# Molecular recognition of a response regulator receiver protein by a minibinder

The target was a response regulator receiver protein from Desulfovibrionaceae. The site comprised a helical stretch and the loop after it, a second loop rich in glycine, and neighbouring helix and strand surfaces.

Target sequence: MHILTVTSRPAAFTEFLAALAEDGVETALAQTAGAALDRVKNEPPTLVLVDQGLADAEAFGLVARLMRTNAAVHTAVVSDLSPEDFHEAGEGLGILAAIPPHPSATDARALLGTLRLLGC

Starting binder sequence: LSERSRLLLIRGFNRALNRAIEAARRRRAAELGRPLEEAEVAEEDFQAALARPRRIFAGLREEVERAERRQ

Folding the sequences together gives this model.
Amino acid sequence: MHILTVTSRPAAFTEFLAALAEDGVETALAQTAGAALDRVKNEPPTLVLVDQGLADAEAFGLVARLMRTNAAVHTAVVSDLSPEDFHEAGEGLGILAAIPPHPSATDARALLGTLRLLGC
Amino acid sequence: LSERSRLLLIRGFNRALNRAIEAARRRRAAELGRPLEEAEVAEEDFQAALARPRRIFAGLREEVERAERRQ
Repeated sequence: MHILTVTSRPAAFTEFLAALAEDGVETALAQTAGAALDRVKNEPPTLVLVDQGLADAEAFGLVARLMRTNAAVHTAVVSDLSPEDFHEAGEGLGILAAIPPHPSATDARALLGTLRLLGC
Repeated sequence: LSERSRLLLIRGFNRALNRAIEAARRRRAAELGRPLEEAEVAEEDFQAALARPRRIFAGLREEVERAERRQ
């Protein structure tokens, strides 16, 4: 299992990424949308986690570009929107989950549970 | 709607969309006379590929929601 995290603030993900690695997940980072798209073309991950605040794309815009590149790759989006607002903003983009802005080890395990349920 | 059902519907949508995009990429490669890896789907073809999966899976979501309310 391979998870690509796309964030301009990787320090916020230290606990989250450590928990993924403890469960034997291969983790990678990209700090821009362009780097993420190149990585997905060359080595498609199981899931791309898209953070807010990227210099070169809006988060939901990157999700749409990822779908256009390879829709078999799953996505999750870092967001503090309410569930209702997240549903409206991400409707029709096939996003599996919202991840909070300072994700914990518990959040990492929940994401893995979601992926395991889907057979990943 | 249960969490399991929601996730399975999302997976189904993503798989259906991926098949539509791959078909569009194959058509583009043939039009250009280029290898599949070099053919990129235009934005308008991508939006067209979204339409059918969105319609089908919206309807299926409603049906699953009704079925789960009876349980």

The 71-residue binder presented two helices and their connecting loop. Helix 1 ran past target residues T114, L118, G94 and A71, while helix 2 faced target M67, R68 and G92. All structures were computed, and each mutation's effect was inferred from the modelled interface rather than measured.

Each candidate carried one binder mutation and was compared with the working design, the best so far.

## 1. R6→Y

In silico, R6→Y lowered affinity for the target. The arginine in helix 1 had hydrogen-bonded to the backbone of target L96, whereas tyrosine rested against target H87. Binder I10 also lost contact with target I95, and binder N18 its bond to target A71. The aromatic contact apparently could not repay these losses.

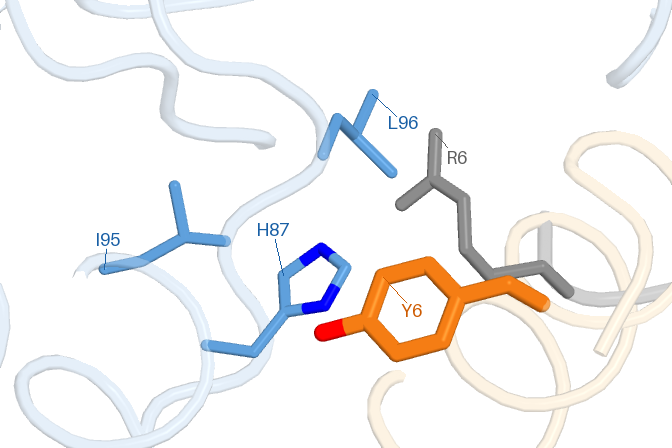
R6→Y near target H87, I95 and L96, with the old side chain gray, the new one orange and target residues blue. In every panel, a dashed line is a polar contact in that particular model; a bond that most other predictions lack is treated as absent in the text.

## 2. F46→V

The predicted effect of F46→V on binding was strongly negative. The phenylalanine in helix 2 had lain against target M67 and R68, and with valine the complex could not be modelled reliably. A short, branched side chain probably could not cover the same surface.

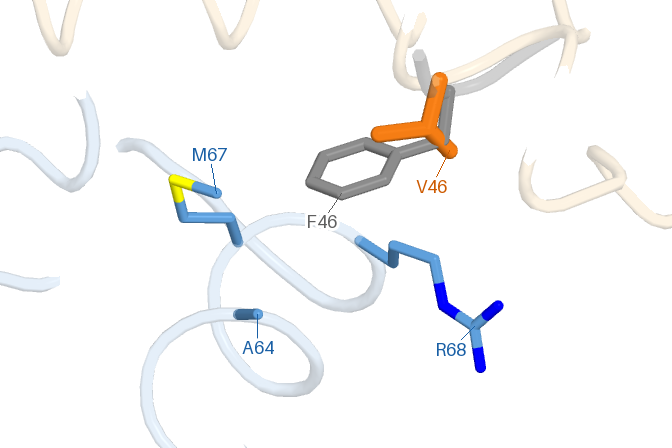
F46→V beside target A64, M67 and R68.

## 3. L50→R

Computed against the working design, L50→R was positive for binding. The leucine in helix 2 had only grazed target M67 and G92, but arginine hydrogen-bonded to the G92 backbone. Binder R54 gave up its own bond there, and binder F13 lost contact with target M67. Position 50 may have been the better place from which to reach the loop's carbonyls. The mutation was carried forward.

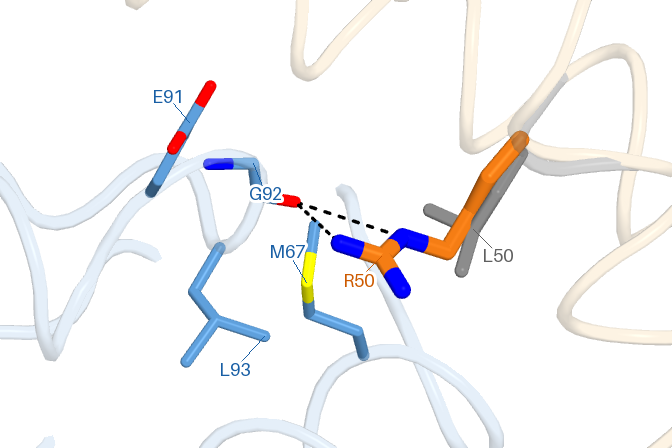
L50→R near target M67, E91, G92 and L93.

## 4. E3→R

Introducing E3→R sharply lowered the predicted affinity. The glutamate, early in helix 1, had made no lasting target contact. Arginine gained a hydrogen bond to target T114, while binder L7 lost contact with target L117. The new bond may have come at the expense of nonpolar packing.

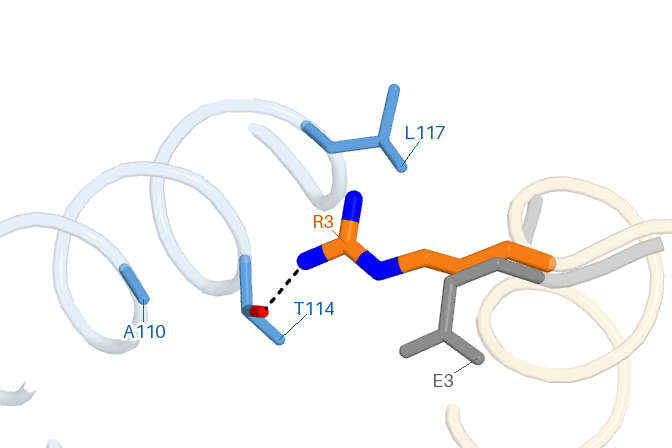
E3→R near target A110, T114 and L117.

## 5. L7→G

In silico, L7→G greatly weakened binding. The leucine in helix 1 had nestled against target T114 and L117, and the glycine candidate had no dependable placement on the target. Glycine removes the side chain and tends to destabilize helices, and either could have contributed.

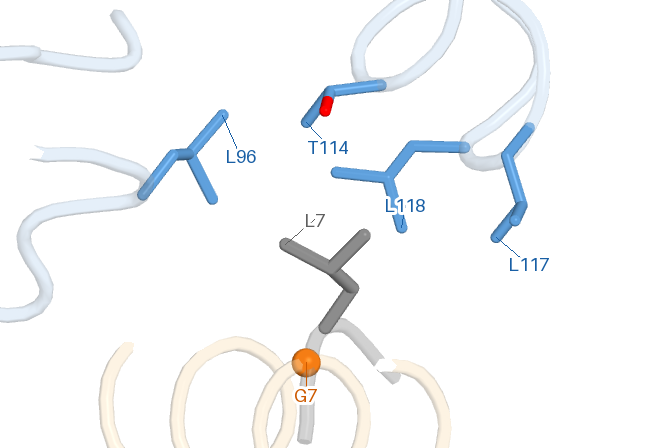
L7→G, laid onto the earlier design's pose, with target L96, T114, L117 and L118.

## 6. F46→L

The modelled effect of F46→L was strongly unfavorable. In the working design, the phenylalanine spanned target A64, M67 and R68, of which leucine retained only R68. Hydrophobicity alone seemed insufficient without the ring's breadth.

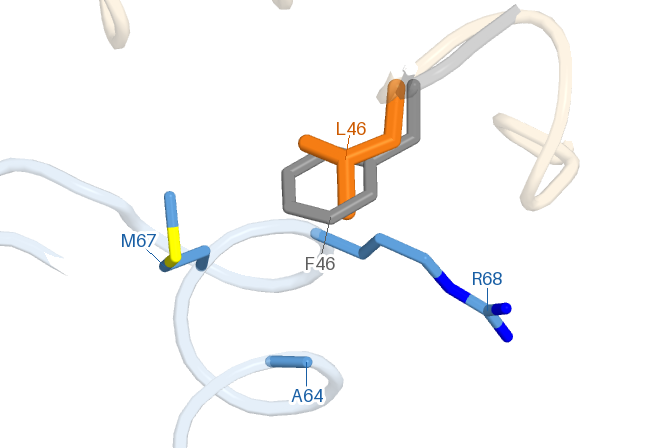
F46→L beside target A64, M67 and R68.

## 7. V41→W

Relative to the working design, V41→W was computed to be negative for binding. This binder loop position hydrogen-bonded to target R68 through its backbone. Tryptophan preserved the bond and added side-chain contact with R68, so the contacts did not explain the decline.

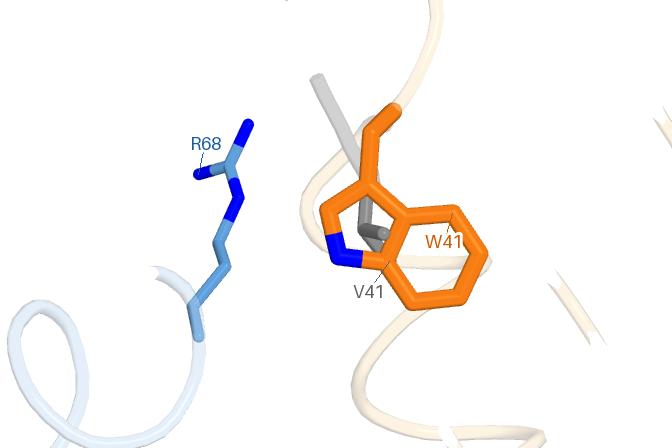
V41→W beside target R68.

## 8. I21→L

Introducing I21→L raised the predicted affinity. The isoleucine in helix 1 had merely brushed target M67, R68 and A71, whereas leucine settled against M67 and A71. Moving the branch one carbon farther from the backbone probably improved the fit to this nonpolar patch. The mutation joined R50 in the working design.

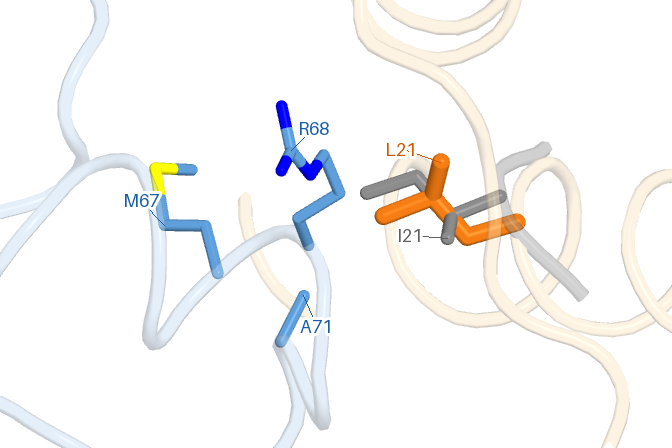
I21→L near target M67, R68 and A71.

## 9. F46→M

In silico, F46→M cut affinity substantially. Like leucine, methionine touched target R68 but let go of A64 and M67. Binder V41 also lost its packing against R68. A long, flexible chain appeared to be a poor substitute for a flat ring.

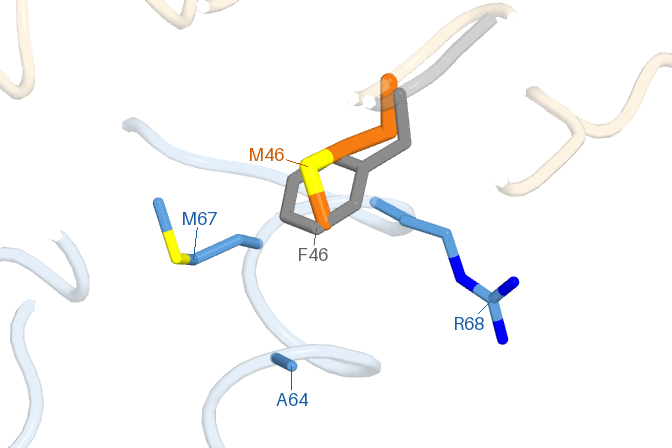
F46→M beside target A64, M67 and R68.

## 10. F46→T

The predicted effect of F46→T was a large loss of binding. Where phenylalanine had covered target A64, M67 and R68, threonine left the binding arrangement uncertain. Being as short as valine and more polar, it presumably left that surface uncovered.

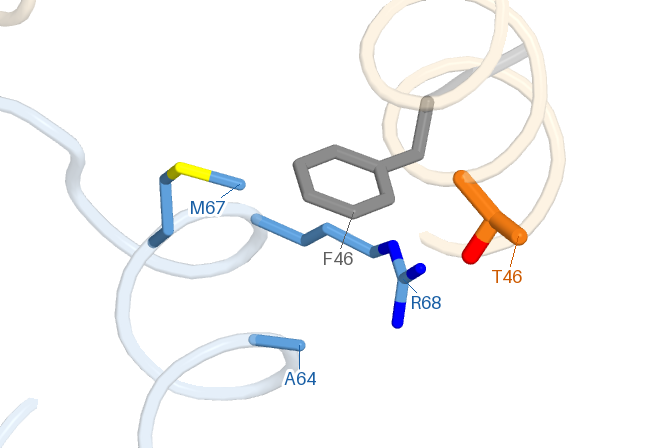
F46→T beside target A64, M67 and R68.

## 11. R54→H

The computed outcome of R54→H was essentially flat. This helix 2 arginine was now only in marginal contact with target E91 and G92. Histidine hydrogen-bonded to E91, but binder V41 lost its packing against target R68, and binder F46 against target A64. Gain and losses may have cancelled, and R54 was retained.

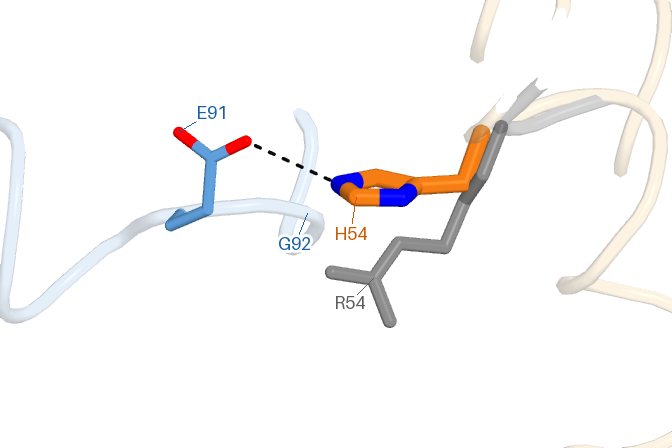
R54→H near target E91 and G92.

## 12. V41→Y

Introducing V41→Y markedly reduced the modelled affinity. Tyrosine still lay against target R68, but the backbone hydrogen bond disappeared, as did the salt bridge from binder E40 to target R65. Both aromatic replacements thus fared poorly, suggesting that bulk disturbed this loop, more severely when its polar links broke.

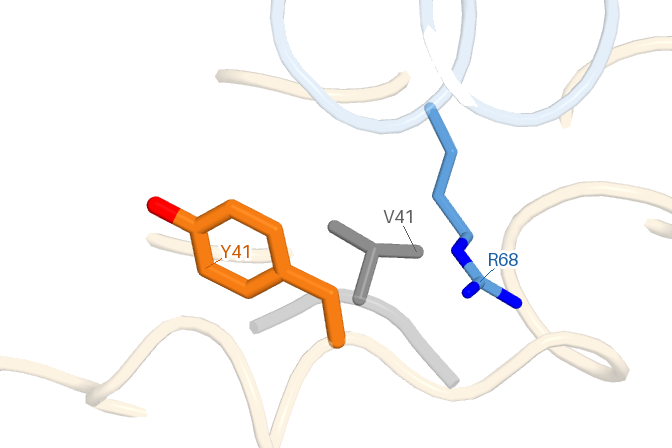
V41→Y beside target R68.

## 13. A42→S

In silico, A42→S left affinity about the same. Alanine and serine alike sat at the fringe of target R68. Binder E40 switched its salt bridge from target R65 to target K41, and binder V41 lost its packing against R68. The loop seemed to tolerate this rearrangement, and A42 was retained.

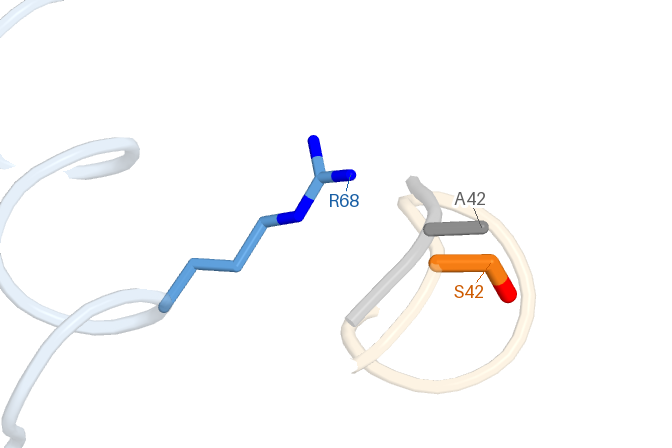
A42→S near target R68.

## 14. F46→L

The predicted effect of F46→L, now alongside binder L21, was again strongly negative. Leucine kept target R68 while losing A64 and M67, and binder E40 lost its salt bridge to target R65. The added packing at position 21 evidently did not make the ring dispensable.

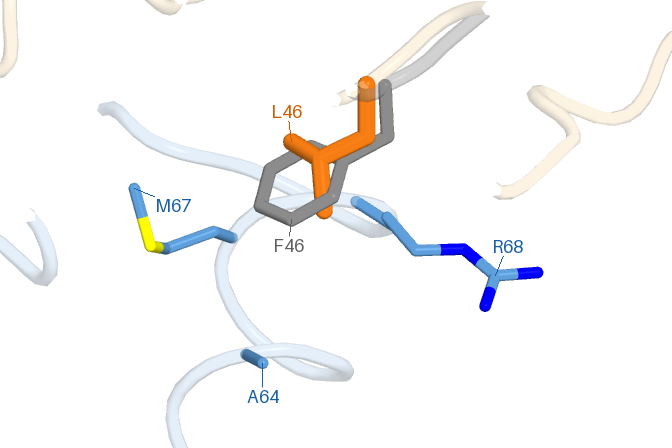
F46→L beside target A64, M67 and R68.

## 15. R25→S

Compared with the working design, R25→S was computed to be much worse for binding. The arginine in helix 1 had hydrogen-bonded to the backbone of target T69, whereas serine made no persistent contact. It was probably too short to bridge the gap.

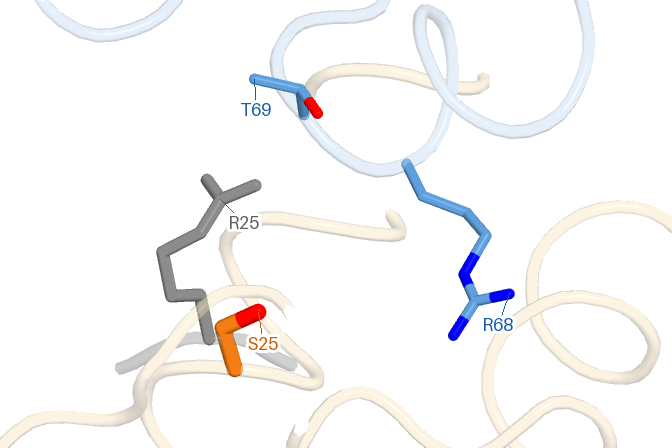
R25→S near target R68 and T69.

## 16. F13→Y

Introducing F13→Y lowered the predicted affinity. Both rings lay from helix 1 across target G92 and G94, and tyrosine added a hydrogen bond to the G92 backbone. Binder V41, however, lost its packing against target R68. The bond may not have repaid the cost of removing water from the hydroxyl.

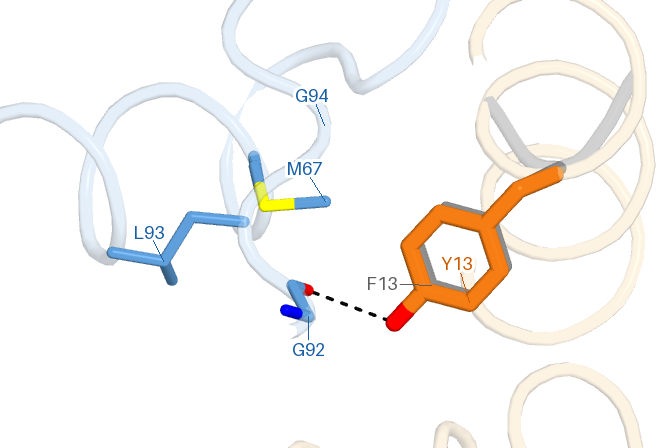
F13→Y near target M67, G92, L93 and G94.

## 17. I10→T

In silico, I10→T raised affinity for the target. The isoleucine in helix 1 had contacted target G94 and L96, while threonine kept only G94, and binder N18 lost contact with target A72. These losses did not explain the gain, although a smaller, partly polar residue may have suited the loop backbone. The mutation was carried forward.

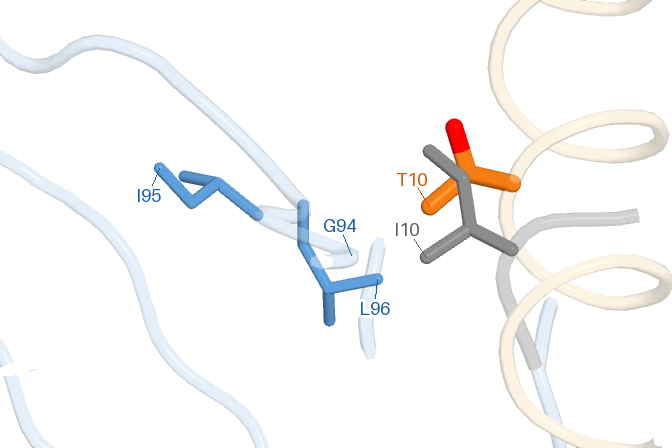
I10→T near target G94, I95 and L96.

## The resulting design

The best design combined L50→R, I21→L and I10→T. It was predicted to bind far better than the starting binder, and its interface was modelled with confidence.

Final binder sequence: LSERSRLLLTRGFNRALNRALEAARRRRAAELGRPLEEAEVAEEDFQAARARPRRIFAGLREEVERAERRQ

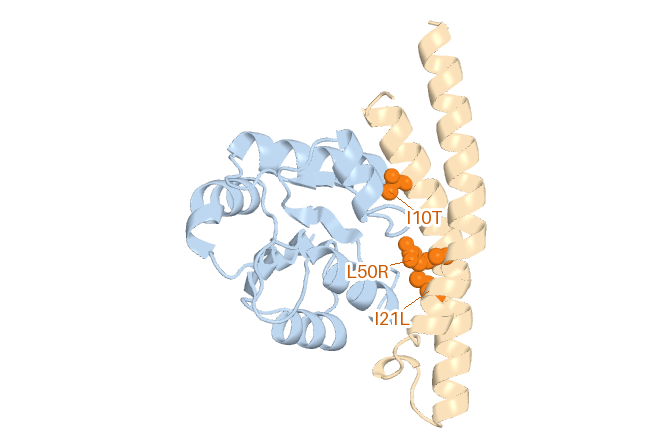
The final complex, with the target pale blue, the binder pale orange and side chains that differ from the start as orange spheres.

## What the target wants from a binder

The predictions favored shape-matched nonpolar anchors: binder F46 across target A64, M67 and R68, binder L21 against target M67 and A71, and binder L7 against target T114 and L117. Every smaller or more flexible replacement for F46 carried a large penalty, as did glycine at position 7.

Along the target's glycine-rich loop, they favored arginines at binder positions 6 and 50 to reach the backbone, phenylalanine at 13, and threonine over isoleucine at 10. Arginine was also much preferred to serine at 25, near target T69.

In the final model, binder N14 and N18 hydrogen-bonded to the backbones of target G94 and A71, binder E40 paired with target R65 and R68, and binder E43 with R68. These positions were not varied, so their importance remained untested. Between the two glutamates, the predictions favored a compact valine at 41, its backbone bonded to target R68.

Binder positions 42 and 54 tolerated the substitutions tried. The predictions argued against large aromatics at 41, tyrosine at 6 or 13, and arginine at 3, even though most of these added a contact.